# Designing an antibody Fv against an Anoxybacillus rhodanese-like domain protein

The starting design is an antibody Fv that sits on loops and neighbouring helices of a rhodanese-like domain protein from Anoxybacillus, with its heavy chain making most of the contact. All structures and binding effects described here are inferred by computation, not observed.

Target sequence: MELLLALVVSTIIYELYIRYVPVCGVSMISKTQLPNIKHAAVIDLREYNEATALPVPTAIPLPLSYIKRNYHQIPYKEVILITSDAITTNLGVRKLKRYGFQIKGVCCLEINPTIKTA

Starting design: VH: QVQLQESGPGLVKPSETLSVTCTVSGGSISSGNYYWGWIRQPPGKGLEWIGSIYDSEFIYYNPSLKSRVTISVDTSKNQFSLKLSSVTAADTAVYYCARLEKIVDPEHPGQLHFSFDHWGQGTLVTVSS VL: DIQMTQSPSTLSASVGDSVTITCRASQSVHISLAWYQQKPGKAPKLLIYKASSLQSGVPSRFSGSGSGTEFTLTISSLQPDDFATYYCQQSMDQPFTFGQGTKLEIK

Computed backbone of the complex, before any changes:
């Protein structure tokens, strides 16, 4: 009982940490800077429906769940990540760093941020 | 069937601005996975990509020309345009507009490929005093 | 910038011959390569995309191969209409760049 409870609590703490604790040293890039990117792969980590609703034309569509299977096909070791929120950003940065990529920047495109703040 | 047609002056004086407009017919400039590009070819020489436009937010320029070039789109007229400032004789070329198609390969889902699948006829612009 | 170098610069051949044009990239472009045909006074015409995929309406005597840094365009059984200038173009990275061209002339 005690051991099982400790495993569950540890898992919950780990899952919260990877989602909510930002990765240090990651630059945020505005949408308008994306056309100026050279010698880096722009990877769209958003789900396909999100990417279709707010397209980034030169981004490689590769949702976060597909990265483990497909990261070796990414043509550069330097990457820019397109994300939908802070949680996806934190998870995406950690996963790509684990596979040896250098995160040159992140462009976070929330679907409804201006509507909610207006 | 999508068709592209360039229009603009055939002669531009040095230091002035070169301006060419591409009119798209047989399809909407705002549709799909298409970009609209400008390529030039000096007489007897090869091809140089100038830039491409998806919309007002996604405009891509060749760094060699970026300080002098502006590409814009007018969706109400189904047109896109090229302006190149401070021209010299080196800017004399045939200017082509073309449609740039984005291609995703199912066997390589992490990669993108682009090609110019439809071209305008081209318009010669000469820079001369 | 990725430099694309074609060889030969000029190629002489007769109707019925088979010819190969080579395109070499200064760094890997994987399969993000296209081939164009251009006749004098005309716009380029897309022949091959993704290194080896034949564009709709292009005769099957045109074929492309290669990946990484070396690519070939092969034209089997040359026809009179095939005497033109051919360009390769990479789309791996911007700026998109073209080879300097290969002129295919009648012998």
């Amino acid at each position: 009982m005690e051991l099982l409870l400790a495993l569950v609590v540890s898992t919950i703490i780990y899952e919260l940490y990877i989602r909510y604790v930002p990765v240090c040293g990651v630059s945020m890039i505005s949408k308008t800077q994306l056309p100026n990117i050279k010698h880096a792969a722009v990877i769209d980590l958003r789900e396909y429906n999100e990417a279709t609703a707010l397209p980034v034309p030169t981004a490689i569509p590769l949702p976060l769940s597909y990265i483990k299977r497909n990261y070796h096909q990414i043509p550069y070791k330097e990457v820019i990540l397109i994300t939908s929120d802070a949680i996806t950003t934190n998870l995406g940065v950690r996963k790509l760093k684990r596979y040896g990529f250098q995160i040159k920047g992140v462009c976070c495109l929330e679907i409804n941020p201006t509507i909610k703040t207006a | 069937q999508v068709q592209l047609q360039e229009s603009g002056p055939g002669l531009v004086k040095p230091s002035e601005t070169l301006s060419v407009t591409c009119t798209v017919s047989g399809g909407s400039i705002s549709s799909g996975n298409y970009y609209w590009g400008w390529i030039r070819q000096p007489p007897g020489k090869g091809l140089e990509w100038i830039g491409s436009i998806y919309d007002s937010e996604f405009i891509y320029y060749n760094p060699s020309l970026k300080s002098r070039v502006t590409i814009s789109v007018d969706t109400s007229k189904n047109q896109f345009s090229l302006k190149l400032s401070s021209v010299t004789a080196a800017d004399t070329a045939v200017y082509y507009c073309a449609r740039l198609e984005k291609i995703v390969d199912p066997e390589h889902p992490g990669q993108l490929h682009f090609s110019f699948d439809h071209w305008g006829q081209g318009t010669l612009v000469t820079v001369s005093s | 910038d990725i430099q694309m170098t074609q060889s030969p610069s000029t190629l002489s051949a007769s109707v019925g011959d088979s010819v190969t044009i080579t395109c070499r990239a200064s760094q890997s472009v994987h399969i993000s390569l296209a081939w164009y045909q251009q006749k004098p006074g005309k716009a380029p015409k897309l022949l091959i995309y993704k290194a080896s995929s034949l564009q709709s309406g292009v005769p099957s005597r045109f074929s492309g191969s290669g990946s990484g840094t070396e690519f070939t365009l092969t034209i089997s059984s040359l026809q009179p209409d095939d005497f033109a200038t051919y360009y390769c173009q990479q789309s791996m990275d911007q700026p998109f760049t073209f080879g300097q061209g290969t002129k295919l002339e009648i012998k």

Numbering is sequential along each chain and follows no antibody scheme. Heavy-chain Tyr35, Tyr54, Phe58 and Lys102 gather around target Pro57, while heavy-chain Tyr60, Leu112 and Phe114 meet target Thr58. On one flank, heavy-chain Glu57 forms a salt bridge with target Lys31. On another, light-chain Met92 and Asp93 cover the target loop at Pro75 and Tyr76. Each trial alters the working design, meaning the best one so far.

Trial 1. The changes are heavy-chain Leu112Phe and light-chain Asp93Asn. The leucine, in CDR-H3, lies against target Thr58, Ala59 and Ile60, and the aspartate, in CDR-L3, hydrogen-bonds to target His39 and Tyr76. What the pair produces is much weaker predicted binding, and the starting design stays. The variant cannot be placed reliably on the target, so crowding by the ring and loss of the charge are only possible explanations.

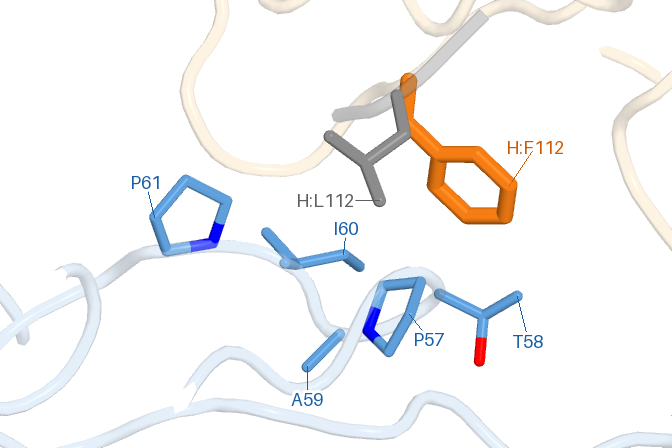
Heavy-chain Leu112Phe is overlaid on the earlier pose near target Thr58, Ala59 and Ile60, with the old side chain gray, the new one orange and target residues blue. The close-ups each come from a single predicted structure, whose polar contacts are dashed; the text goes by what most predictions agree on, which may be fewer bonds.

Trial 2. Heavy-chain Tyr60Arg comes with heavy-chain Gly110Leu. The CDR-H2 tyrosine rests on target Pro35 and Thr58 and hydrogen-bonds to the latter, while the CDR-H3 glycine grazes target Ile60, Leu62, Gln73 and Pro75. Applied together, these changes are predicted to be highly detrimental to binding, and neither is kept. No dependable pose emerges to show whether the lost ring or the added bulk matters more.

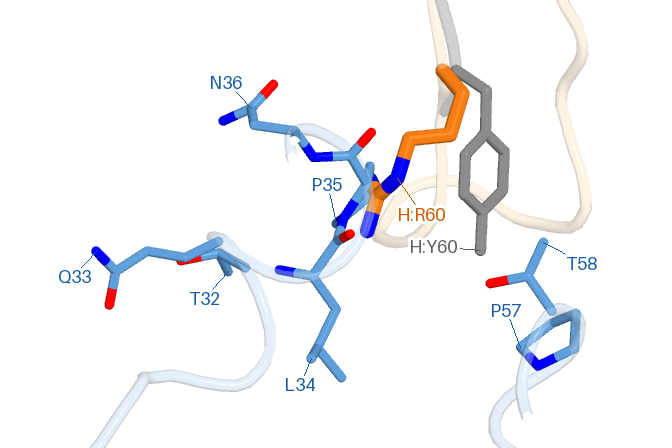
Heavy-chain Tyr60Arg is overlaid on the earlier pose beside target Pro35, Asn36 and Thr58.

Trial 3. Heavy-chain Leu112Val shortens the side chain lying on target Thr58, Ala59 and Ile60, and light-chain Met92Leu replaces the one on target Pro75 and Tyr76. The changes seem to help predicted binding, and both enter the working design. The valine retains only target Ile60, and the new leucine only target Pro75, so extra contact at these positions does not explain the gain. The less flexible leucine may suit the proline ring better than methionine does, but neither change is tested alone.

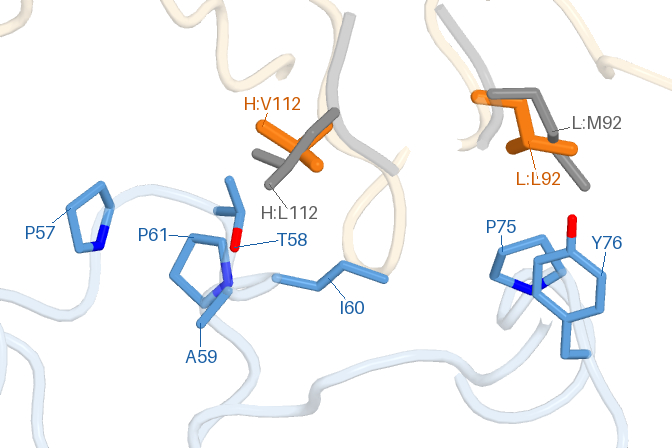
Heavy-chain Leu112Val and light-chain Met92Leu appear with target Thr58, Ile60, Pro75 and Tyr76.

Trial 4. Light-chain Asp93Tyr replaces an aspartate that leans on target Tyr76 and hydrogen-bonds to it. The result is far weaker modelled binding, so the aspartate stays. The tyrosine touches target Pro75 and Tyr76 but makes no hydrogen bond. Elsewhere, heavy-chain Pro109 reaches target Tyr66 and light-chain His30 reaches target Gln73, while heavy-chain Lys102 loses its packing against target Pro57 and its bond to the target Ala59 backbone. The larger ring probably shifts the Fv, trading polar contacts for less useful packing.

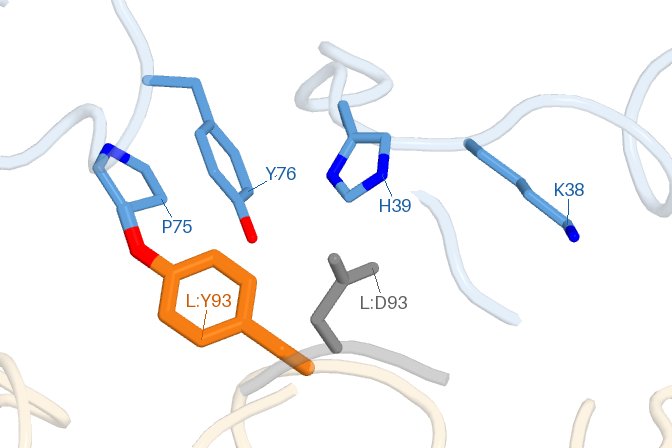
Light-chain Asp93Tyr is shown with target Lys38, His39, Pro75 and Tyr76.

Trial 5. Heavy-chain Tyr35Lys is combined with heavy-chain Gly110Leu. The CDR-H1 tyrosine presses against target Pro57 and hydrogen-bonds to its backbone, and the glycine skims target Ile60, Leu62 and Gln73 through Pro75. In this binder, the combination is predicted to be very harmful to binding and is dropped. With no trustworthy placement of the variant, the contacts cannot separate the two effects.

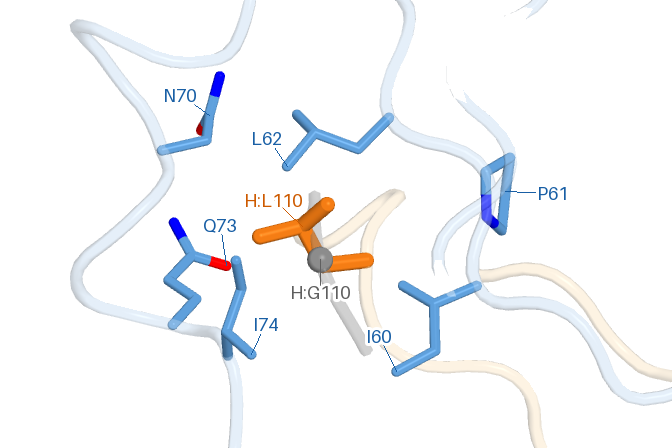
Heavy-chain Gly110Leu is shown among target Ile60, Pro61, Leu62 and Gln73.

Trial 6. Heavy-chain Tyr35Lys is now made alone, replacing the ring and hydroxyl that meet target Pro57. The change seems to hurt computed binding badly, and the tyrosine is retained. Although the pose is again uncertain, the lysine is enough for a large loss without any change to the glycine. Aromatic rings pack well against proline, and a flexible, charged side chain is probably a poor substitute.

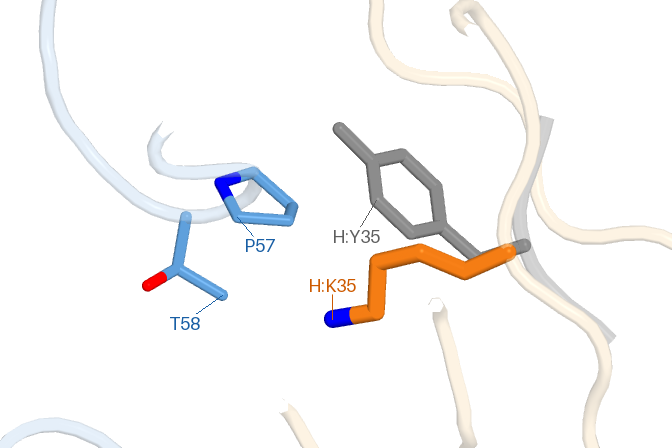
Heavy-chain Tyr35Lys is shown beside target Pro57 and Thr58.

Trial 7. The heavy-chain changes are Phe58Pro and His108Phe. The original phenylalanine, in CDR-H2, contacts target Lys31, Val56 and Pro57, whereas the CDR-H3 histidine only brushes target Gln73. What they produce is much weaker predicted binding, leaving the working design as it is. The new contacts are unknown. Proline has little reach and restricts the backbone, so it may distort CDR-H2, though the other change could contribute.

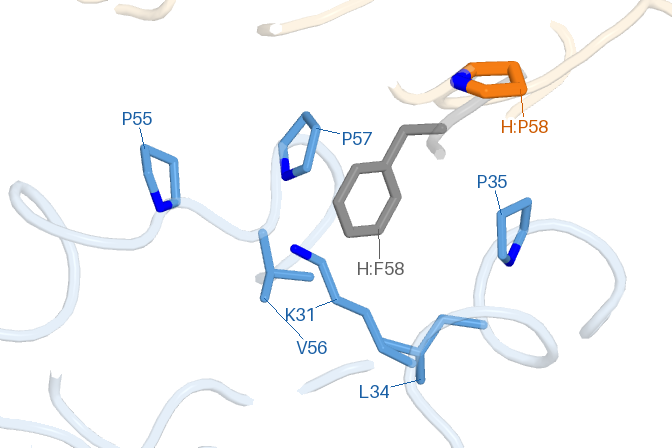
Heavy-chain Phe58Pro appears with target Lys31, Val56 and Pro57.

Trial 8. Heavy-chain Tyr54Ser replaces a ring resting on target Pro57, and heavy-chain Pro109Leu replaces a CDR-H3 residue touching target Asn70. The pair is expected to be strongly detrimental to binding and is set aside. The variant finds no convincing position. Serine may leave the target proline partly uncovered, and leucine may loosen a loop that its own proline stiffens.

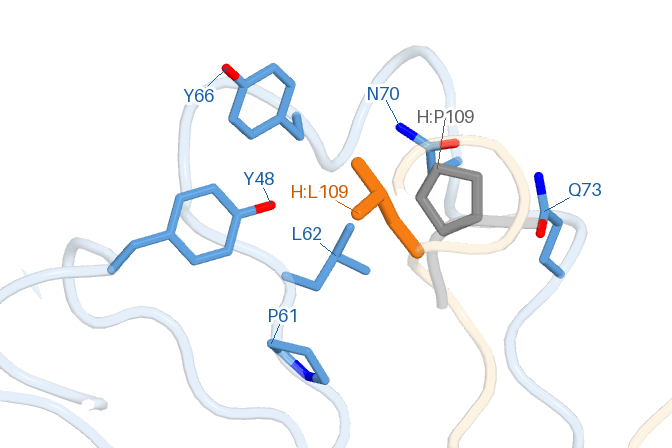
Heavy-chain Pro109Leu is shown near target Tyr66, Asn70 and Gln73.

Trial 9. Heavy-chain Pro109Met is paired with light-chain Leu92Met, a return to the starting residue. The proline contacts target Asn70 and the leucine target Pro75. These changes seem to hurt predicted binding greatly, and neither carries forward. There is no reliable pose to interpret, but the result fits the idea that this proline helps shape CDR-H3.

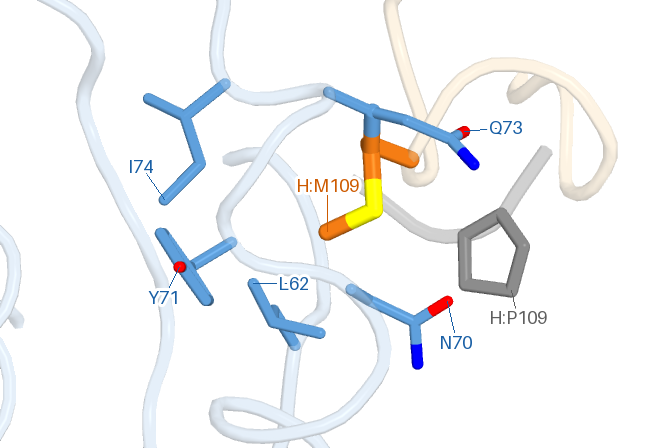
Heavy-chain Pro109Met appears with target Leu62, Asn70 and Gln73.

Trial 10. Heavy-chain Ile59Gly removes a CDR-H2 side chain that scarcely reaches target Pro35, and light-chain Leu92Phe enlarges the one against target Pro75. The outcome is far weaker computed binding, and both are discarded. The bound arrangement is unresolved. Glycine could make CDR-H2 too mobile, or phenylalanine could be too large for its site.

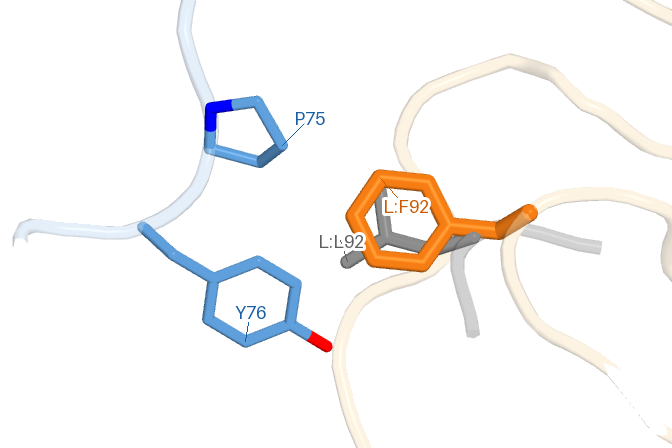
Light-chain Leu92Phe is shown beside target Pro75 and Tyr76.

Trial 11. Heavy-chain Tyr60His substitutes a smaller ring for the one that sits on target Pro35 and Thr58 and hydrogen-bonds to that threonine. Applied to the working design, it is predicted to be detrimental to binding and is not kept. Histidine preserves the packing but not the hydrogen bond, and heavy-chain Glu57 loses its salt bridge to target Lys31. Heavy-chain Pro106 gains contact with target Tyr48, while heavy-chain Pro109 meets target Tyr66 and bonds through its backbone to target Gln73. These additions apparently do not offset the polar contacts lost from CDR-H2.

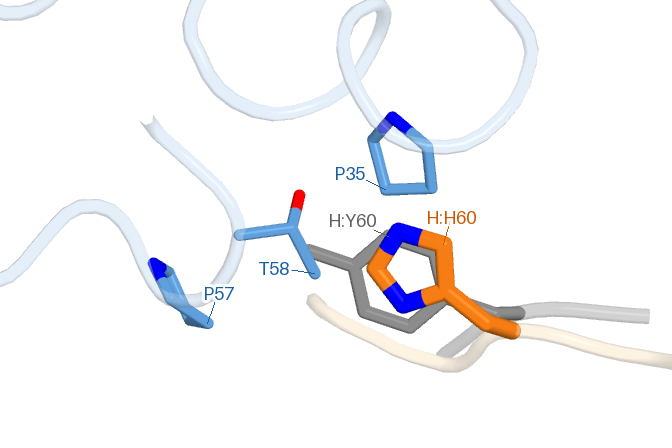
Heavy-chain Tyr60His is shown with target Pro35, Pro57 and Thr58.

Trial 12. Heavy-chain Phe58Thr comes with heavy-chain Lys102Leu. The phenylalanine covers target Lys31, Val56 and Pro57, and the CDR-H3 lysine lies along target Pro57, hydrogen-bonding to the target backbone there and at Ala59. The changes seem to hurt modelled binding severely, so the working design stands. No pose is credible enough to assign the loss, although a leucine side chain cannot donate the hydrogen bonds that lysine does.

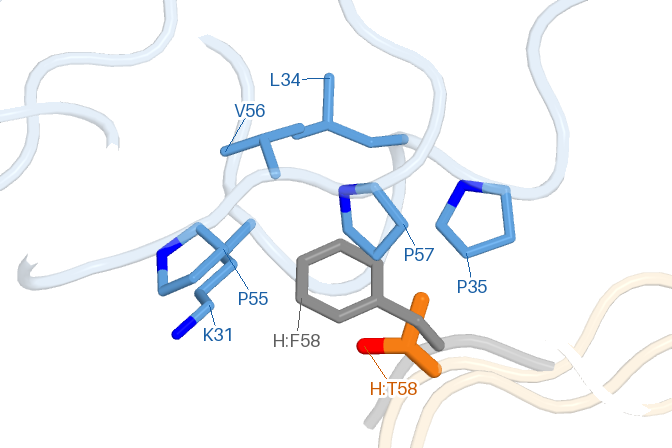
Heavy-chain Phe58Thr is overlaid on the earlier pose near target Lys31, Val56 and Pro57.

Trial 13. Heavy-chain Phe58Leu puts a branched aliphatic side chain where the ring meets target Lys31, Val56 and Pro57. What it produces is tighter predicted binding, and it joins the working design. Leucine gives up target Pro57 but adds target Leu34 and Pro35, suggesting that it fits better between the helix and the loop. Nearby, heavy-chain Asp55 gains a salt bridge to target Lys31, heavy-chain Glu57 reaches target Thr32, and heavy-chain Tyr54 reaches target Thr58. This closer seating of CDR-H2 appears to outweigh some losses: heavy-chain Tyr35 no longer bonds to the target Pro57 backbone, and heavy-chain Lys102 loses its packing there and its bond to target Ala59.

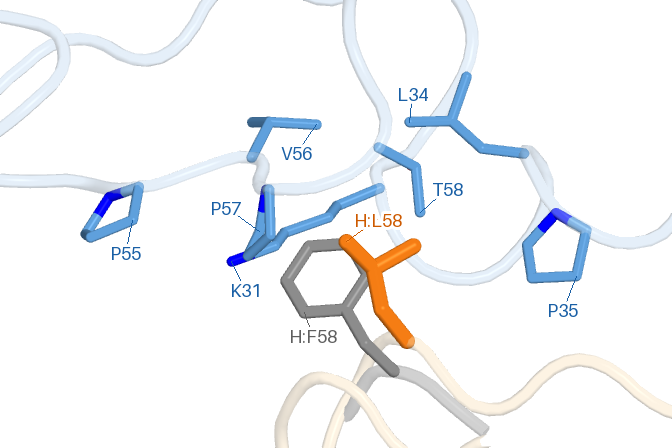
Heavy-chain Phe58Leu appears among target Lys31, Leu34, Pro35, Val56 and Pro57.

Trial 14. The heavy-chain changes are Leu58Ile and Pro109Trp. The leucine nestles against target Lys31, Leu34, Pro35 and Val56, and the proline against target Asn70. Together they are predicted to be very damaging to binding, and neither is adopted. The variant has no well-defined pose, but exchanging a compact proline for a bulky tryptophan may disturb CDR-H3.

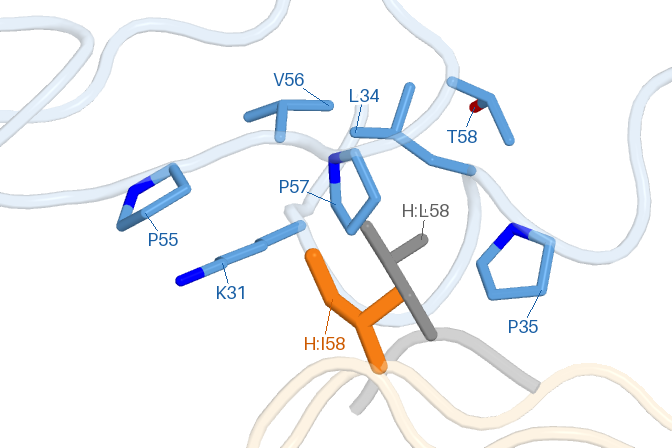
Heavy-chain Leu58Ile, from the paired variant, is shown with target Lys31, Leu34, Pro35 and Val56.

Trial 15. Heavy-chain Leu58Ile is made alone, moving the branch point of the side chain that touches target Lys31, Leu34, Pro35 and Val56. The change seems to hurt predicted binding, though less than the preceding pair, and leucine stays. Isoleucine contacts only target Lys31 and Val56. Heavy-chain Tyr60 also loses its hydrogen bond to target Thr58, while light-chain Asp1 gains a salt bridge to target Lys38. Since the two side chains are isomers, shape is the likely cause, with branching next to the backbone giving a poorer fit against the helix.

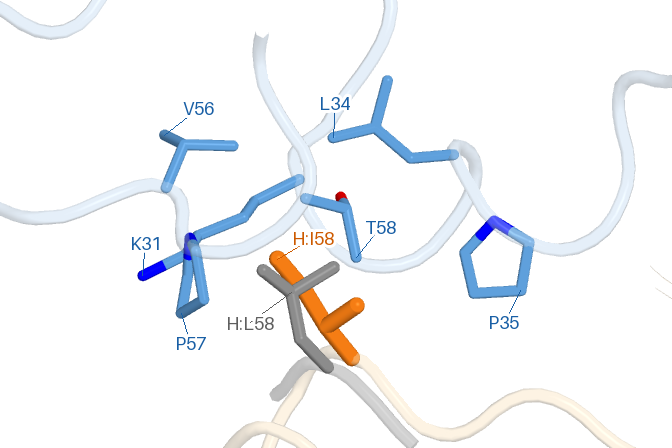
Heavy-chain Leu58Ile alone is shown with target Lys31, Leu34, Pro35 and Val56.

Trial 16. Heavy-chain Glu57Asp shortens the residue that touches target Lys31 and Thr32 and forms a salt bridge with that lysine. Heavy-chain Val112Leu restores the starting residue where valine touches target Ile60. Applied to this binder, the pair is predicted to be beneficial for binding, and both are kept. Aspartate retains the packing without the salt bridge, and leucine spans target Thr58 and Ile60. Heavy-chain Val104 now meets target Pro61, whose backbone hydrogen-bonds to that of heavy-chain Gly110. Heavy-chain Pro109 leaves target Asn70 and bonds through its backbone to target Gln73. A better-seated CDR-H3 may explain the gain, but neither change can be credited separately.

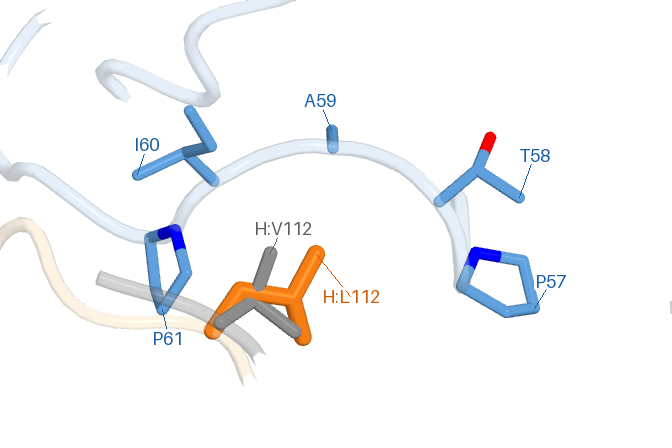
Heavy-chain Val112Leu is shown beside target Thr58, Ile60 and Pro61.

The design from trial 16 is the best overall, with far better predicted binding than the start and a confidently modelled interface. Its net changes are heavy-chain Glu57Asp, heavy-chain Phe58Leu and light-chain Met92Leu.

Final design: VH: QVQLQESGPGLVKPSETLSVTCTVSGGSISSGNYYWGWIRQPPGKGLEWIGSIYDSDLIYYNPSLKSRVTISVDTSKNQFSLKLSSVTAADTAVYYCARLEKIVDPEHPGQLHFSFDHWGQGTLVTVSS VL: DIQMTQSPSTLSASVGDSVTITCRASQSVHISLAWYQQKPGKAPKLLIYKASSLQSGVPSRFSGSGSGTEFTLTISSLQPDDFATYYCQQSLDQPFTFGQGTKLEIK

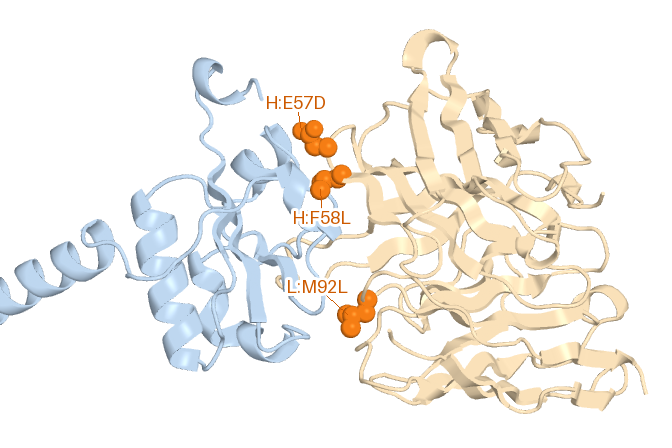
The whole final complex has the target in pale blue and the binder in pale orange, with side chains that differ from the start as orange spheres.

Against this target, the predictions favor tyrosines at heavy-chain positions 35, 54 and 60 around target Pro57 and Thr58, with the last long enough to hydrogen-bond to the threonine. Heavy-chain Lys102 supplies a donor to the backbone of the same loop. At heavy-chain 58, leucine is preferred to phenylalanine or isoleucine, apparently because it reaches both the helix and the loop. Beside it, heavy-chain Asp55 pairs with target Lys31, and heavy-chain Asp57 packs alongside.

Across the rest of the site, the favored design has mid-sized aliphatic side chains at heavy-chain 112 and light-chain 92, against target Ile60 and Pro75 respectively, and a small hydrogen-bonding partner for target Tyr76 at light-chain 93. It also keeps heavy-chain Pro109 and Gly110, whose backbones bond to the target.

The clearest things to avoid, by prediction, are lysine at heavy-chain 35 and tyrosine at light-chain 93, followed by histidine at heavy-chain 60 and isoleucine at heavy-chain 58. Replacing heavy-chain Tyr54, Lys102, Pro109 or Gly110, or putting phenylalanine at heavy-chain 112 or light-chain 92, also accompanies large predicted losses, though that evidence comes only from paired changes.